# Swap by swap: a nanobody against acyl carrier protein

The target is an acyl carrier protein from Sphingomonadaceae.

Target sequence: MTPADRTRRILREHLGVDAEQLTDDAHLADDLGADSLDPVELALAVEDEFSITVTDDETAACTTVGDWIKLVEGRVG

Starting nanobody, numbered sequentially along its chain: QVKLQESGGGLVQPGESLTLSCAVSVRLSNISDLGWYRQAPGKQREMVASIDYDGSTIYLDSVKGRFTVSRDNTKNTVKLQMNSLKPEDTAIYYCNAIKYRRFGPRNYWGQGTQVTVSS

Structure prediction before any mutation:
Amino acid sequence: MTPADRTRRILREHLGVDAEQLTDDAHLADDLGADSLDPVELALAVEDEFSITVTDDETAACTTVGDWIKLVEGRVG
Amino acid sequence: QVKLQESGGGLVQPGESLTLSCAVSVRLSNISDLGWYRQAPGKQREMVASIDYDGSTIYLDSVKGRFTVSRDNTKNTVKLQMNSLKPEDTAIYYCNAIKYRRFGPRNYWGQGTQVTVSS
Repeated sequence: MTPADRTRRILREHLGVDAEQLTDDAHLADDLGADSLDPVELALAVEDEFSITVTDDETAACTTVGDWIKLVEGRVG
Repeated sequence: QVKLQESGGGLVQPGESLTLSCAVSVRLSNISDLGWYRQAPGKQREMVASIDYDGSTIYLDSVKGRFTVSRDNTKNTVKLQMNSLKPEDTAIYYCNAIKYRRFGPRNYWGQGTQVTVSS
């Protein structure tokens, strides 16, 4: 599976949404119901899945599904 | 954030009916359980009615046959039809959603709507 596909799986599982809701422009808070705990949990999940490190500033900048995918893709090459 | 907004509360006479409505900010297919709780002054919040993903309902014994909970997935709303209201039903009614996440359930609550049944 591509890093993008694996990132969407993490988002789906952690946010409890349907797979078709995970369009690149979907807003985690407004469209997918993410709350203030979700960025912390998602950061831990992507760090574990991809063996990478992300900062609080980087995760705070991720407001859409596409933002999270770009963050992961930039780190795994 | 799952956001819940109740409406439809008010003052009624015994034996009258009210319909409470709750607007939900996400698809109801994303929500495991939806329901209504109430809290009277000096009492603990109690579950009144719930409806799960499959449409199964649970009711507080004292409201069975009088109250009906329903969901409208097209309008992202949950309703509580309250018939044959009694003074004992006077309370603030709260909409509740439970969404299961990977690390356990998350509960979301509305601000509440007052229902007053005159004595």

Every structure and change in binding here is computed, not measured.

## CDR3 and its neighbouring loops

Q: Is swapping the binder's Y to R at position 100 and R to W at position 102 neutral for binding?

A: No, it is predicted to be beneficial, and this mutant becomes the parent sequence. W102 rests against target E13 and H14, giving up arginine's salt bridge and hydrogen bond, while binder R106 loses touch with target L37. Position 100 only grazes target G16 either way. Neither swap can be credited alone.

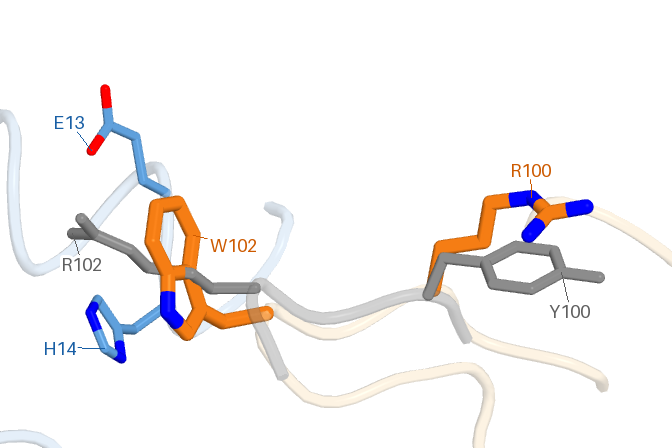
R to W at position 102 and Y to R at position 100, with old side chains gray, new ones orange, and target E13 and H14 blue. Only one of the repeated predictions is pictured each time, with dashes for its possible hydrogen bonds; the text goes by what most predictions agree on, which may be fewer bonds.

Q: Suppose Y to R at position 53 were introduced. What would happen to binding?

A: Little change is predicted, so the parent sequence stays. Neither side chain keeps a steady hold on the target from this CDR2 position.

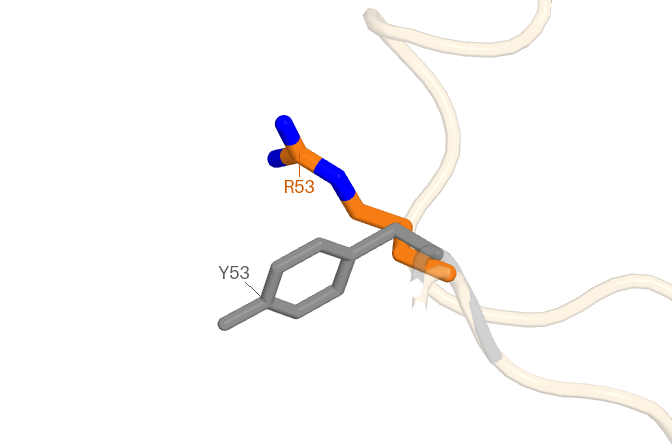
Y to R at position 53, with no target residue near enough to draw.

Q: How does a mutant with N to L at position 30 and R to G at position 106 compare with the parent sequence?

A: It falls far short in predicted affinity, with no reliable pose. In the parent sequence, CDR1's N30 touches target V17 and hydrogen-bonds to Q21, while CDR3's R106 forms salt bridges with target D35 and E41. Losing those bridges is a plausible cause, though leucine may contribute.

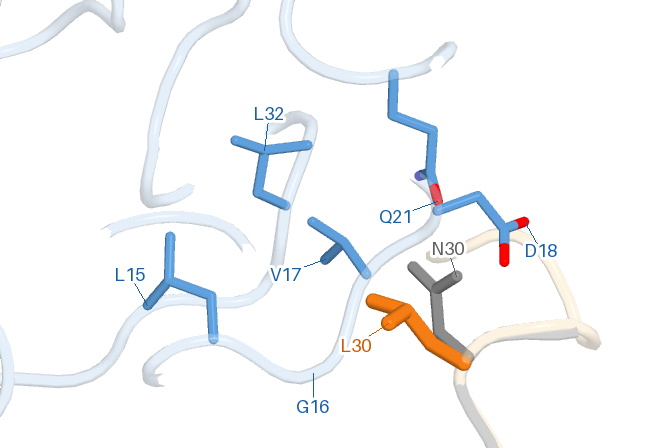
N to L at position 30, laid onto the earlier pose near target V17, Q21 and L32.

Q: Is combining N to V at position 30, Y to R at position 53, W to K at position 102 and F to T at position 103 a gain or a loss?

A: A predicted gain, and all four swaps enter the parent sequence. V30 trades the hydrogen bond to target Q21 for nonpolar contact with both V17 and L32, and binder R53 now pairs with target D18. K102 replaces tryptophan's packing with a backbone-to-backbone hydrogen bond to target H14. T103 touches target E41, as phenylalanine does, and adds a hydrogen bond.

Nearby, binder S29 moves its hydrogen bond from target D18 to Q21, and binder R101 shifts its packing from target L15 to D38. The credit belongs to the set.

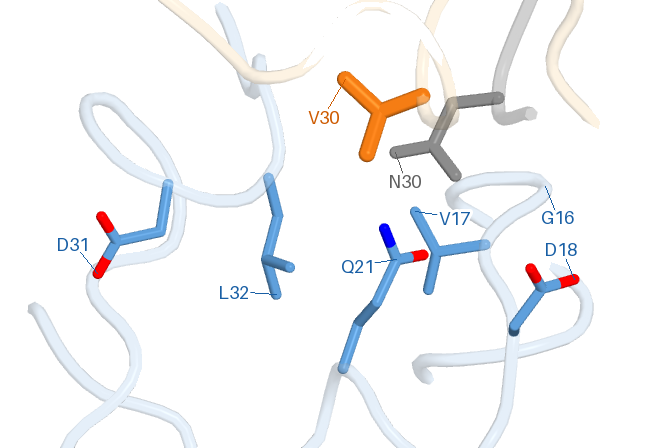
N to V at position 30, near target V17, Q21 and L32.

## CDR3 along the acidic surface

Q: Is T to M at position 103 a neutral change?

A: No, it is predicted to be severely detrimental and is dropped. No convincing complex emerges. Methionine lacks the hydroxyl that threonine offers target E41, which may matter in this parent sequence, although earlier designs manage with phenylalanine.

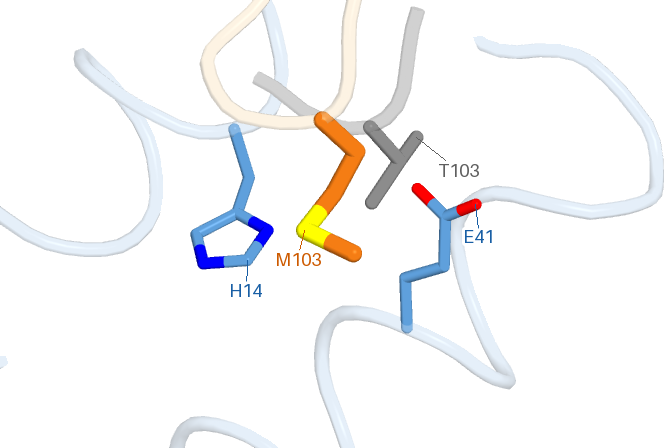
T to M at position 103, beside target H14 and E41.

Q: Suppose V to N at position 30 and K to Y at position 102 were introduced. What would happen?

A: Predicted binding weakens sharply, and neither swap is kept. Valine's nonpolar fit against target V17 and L32 is given up, and an uncertain pose hides the fate of the backbone bond to target H14. An earlier parent sequence carries N30 with an aromatic residue at 102, so context seems to matter.

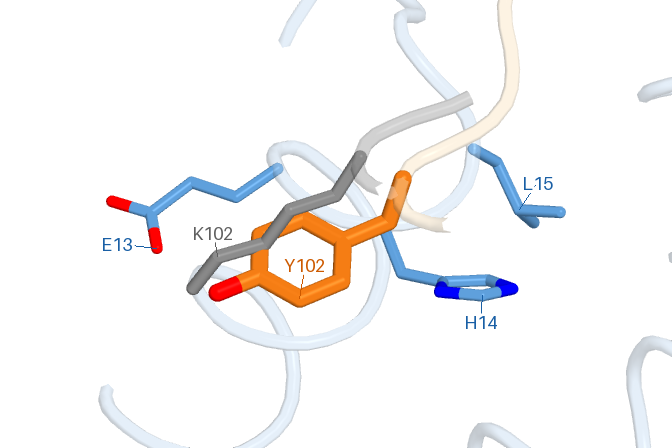
K to Y at position 102, laid onto the earlier pose near target E13, H14 and L15.

Q: How does K to L at position 102 with Y to N at position 108 compare with the parent sequence?

A: It falls far short in the prediction and is set aside. The original residues hydrogen-bond to target H14 and D35, respectively. The mutant cannot be placed with confidence, so it is unclear which swap does the damage.

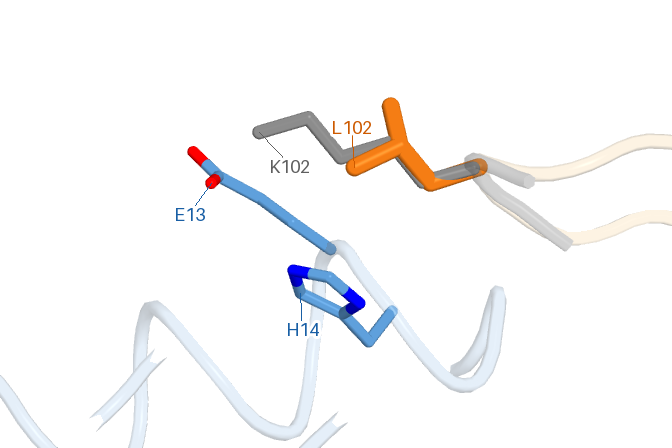
K to L at position 102, beside target E13 and H14.

Q: Is Y to I at position 108 a gain or a loss for binding?

A: A predicted loss, so tyrosine stays. Isoleucine has no hydroxyl to bond with target D35 and finds no lasting contact instead. Binder K102 also trades its backbone bond to target H14 for simple packing. A new contact between binder V2 and target G33 apparently fails to compensate.

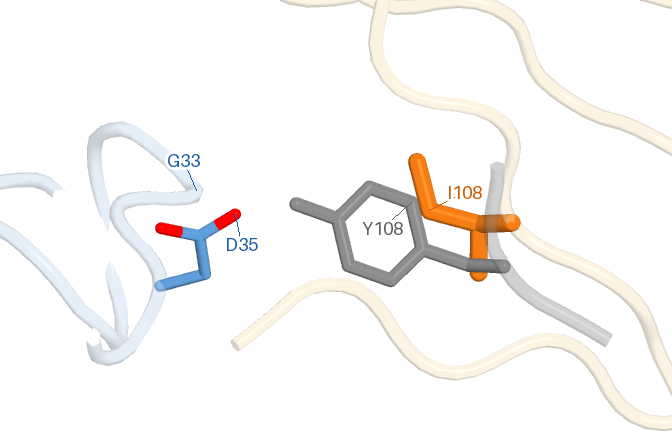
Y to I at position 108, near target G33 and D35.

Q: Is R to Y at position 101 neutral as far as binding goes?

A: No, it is computed to be highly detrimental, and arginine is retained. R101 forms salt bridges with target D35 and D38 and a hydrogen bond to the backbone of G33. Uncharged tyrosine cannot supply those bridges, which may be why the mutant has no clear pose.

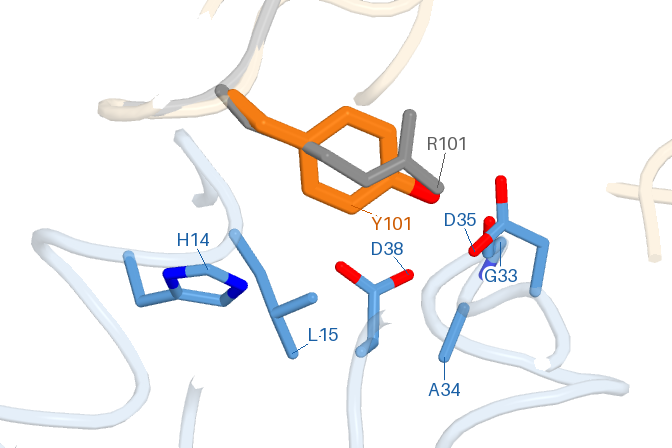
R to Y at position 101, laid onto the earlier pose near target G33, D35 and D38.

## CDR1 and the patch around target V17

Q: Suppose V to E at position 30 were introduced. What would happen to binding?

A: It is expected to weaken greatly, so valine stays. The pose is unresolved, but a carboxylate probably makes a poor partner for the target's nonpolar V17 and L32.

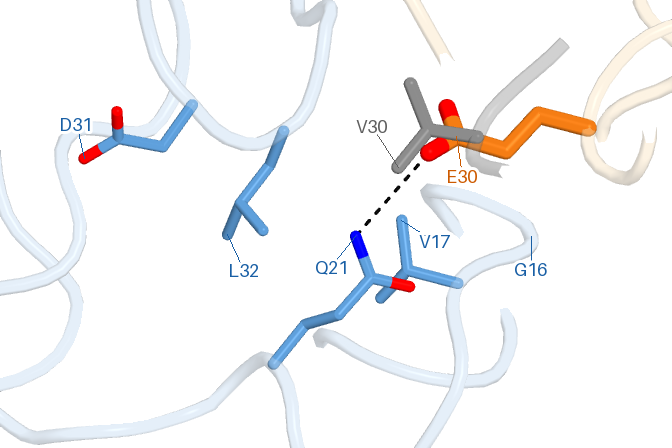
V to E at position 30, near target V17, D31 and L32.

Q: How does V to A at position 30 compare with the parent sequence?

A: Its predicted affinity falls far short, and it is discarded. No dependable pose appears. Alanine is nonpolar but may be too small to span target V17 and L32 as valine does.

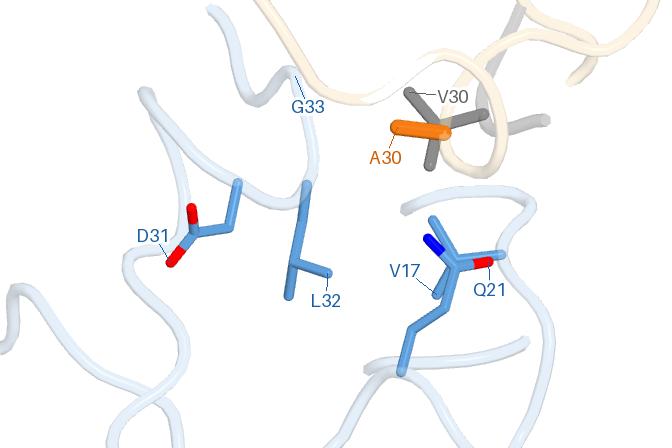
V to A at position 30, near target V17 and L32.

Q: Is S to G at position 29 with T to I at position 103 a gain or a loss?

A: A large predicted loss, with no settled pose, and the parent sequence stands. Each swap removes a hydroxyl: S29 hydrogen-bonds to target Q21, and T103 to target E41. Either loss, or both, could be responsible.

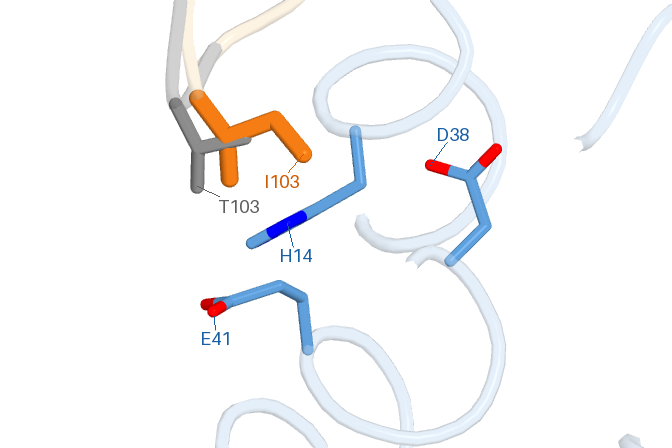
T to I at position 103, near target H14, D38 and E41.

Q: Is R to K at position 27 a neutral change?

A: No, it is predicted to be strongly beneficial, and K27 joins the parent sequence. Binder R27 pairs with target E20 in the starting design, but by now it has no stable partner, and neither does lysine. Binder Q1 even loses a backbone bond to target A29. The contacts do not explain this gain.

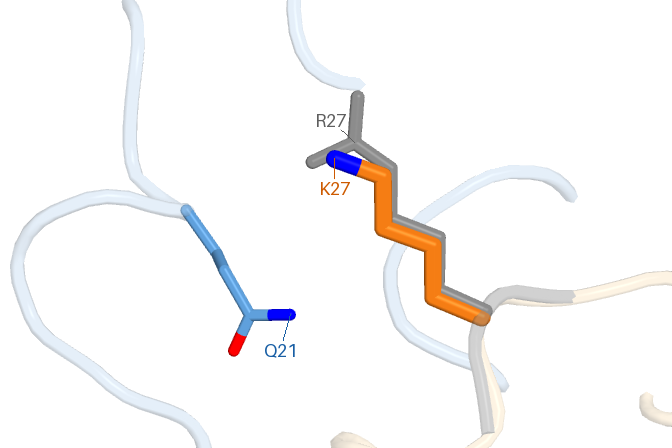
R to K at position 27, near target Q21.

## Across the binding loops

Q: Suppose D to S at position 52 were introduced. What would happen?

A: Predicted binding hardly changes, and the swap is not kept. Neither residue engages the target from this CDR2 site, and an added contact between binder V2 and target G33 brings no evident benefit.

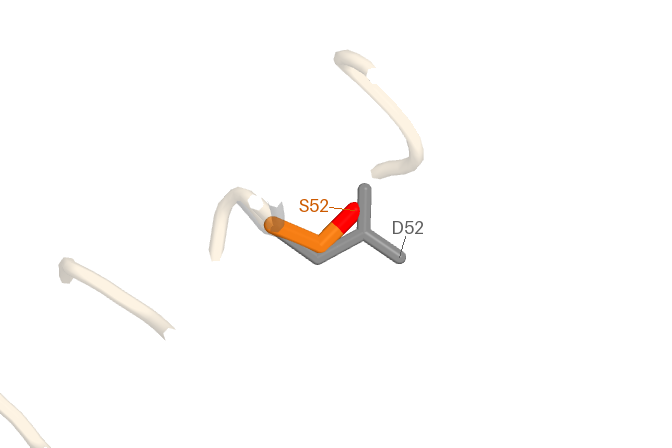
D to S at position 52, with no target residue near enough to draw.

Q: How does S to N at position 32 with I to E at position 98 compare with the parent sequence?

A: It comes out ahead in predicted affinity and becomes the new parent sequence. These CDR1 and CDR3 positions make no consistent target contact before or after, leaving the gain unexplained and each swap's share unknown.

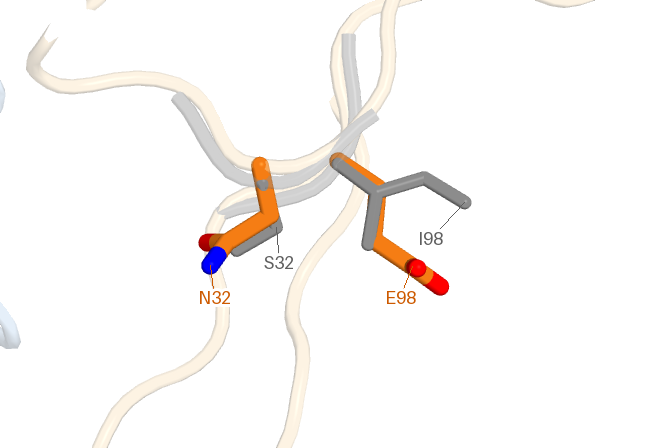
S to N at position 32 and I to E at position 98, with no target residue close enough to show.

Q: Is K to N at position 99 with T to K at position 103 a gain or a loss?

A: A heavy predicted loss, and both swaps are dropped. Binder K99 hydrogen-bonds to the backbones of target L15 and L32, which the shorter asparagine may not reach. Threonine's bond to target E41 is also at stake. Without a trustworthy pose, the explanation remains tentative.

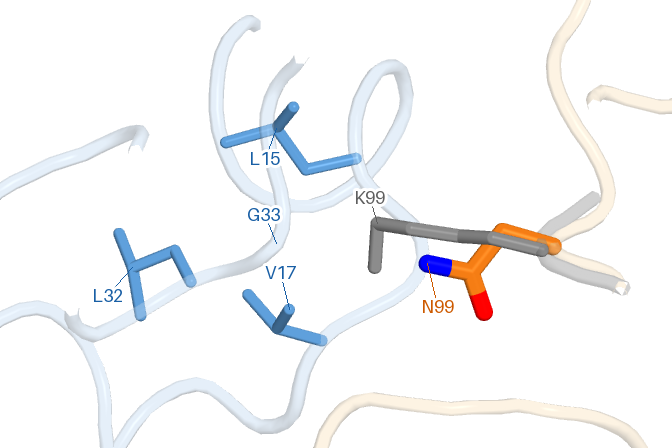
K to N at position 99, near target L15, V17, L32 and G33.

## What this target wants from a binder

The best design carries K27, V30, N32, R53, E98, R100, K102 and T103. It is predicted to bind far better than the start, with a confidently modelled interface.

Final sequence: QVKLQESGGGLVQPGESLTLSCAVSVKLSVINDLGWYRQAPGKQREMVASIDRDGSTIYLDSVKGRFTVSRDNTKNTVKLQMNSLKPEDTAIYYCNAEKRRKTGPRNYWGQGTQVTVSS

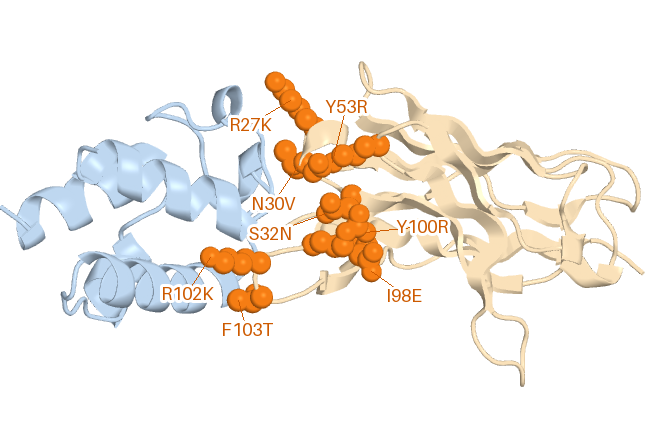
The final complex, with the target pale blue, the binder pale orange, and side chains that differ from the start as orange spheres.

The predictions favor a positively charged CDR3 against this acidic target. Binder R101 and R106 pair with target D35 and D38, with R106 also reaching target E41. Binder K102 pairs with target E13 and bonds to H14's backbone, while binder K99 reaches the target backbone at L15 and L32. Charge is not the whole story, since one improved mutant has tryptophan at 102.

They also favor hydroxyl groups at binder S29, T103 and Y108, facing target Q21, E41 and D35, respectively, and a compact, branched valine at 30 against target V17 and L32. Lysine at 27 and the N32 and E98 pair are favored for reasons the contacts do not reveal.

In this setting, the predictions argue against glutamate or alanine at binder position 30, tyrosine at 101, methionine at 103 and isoleucine at 108. Replacing binder S29, K99 or R106 also looks risky, though that evidence comes only from combined swaps.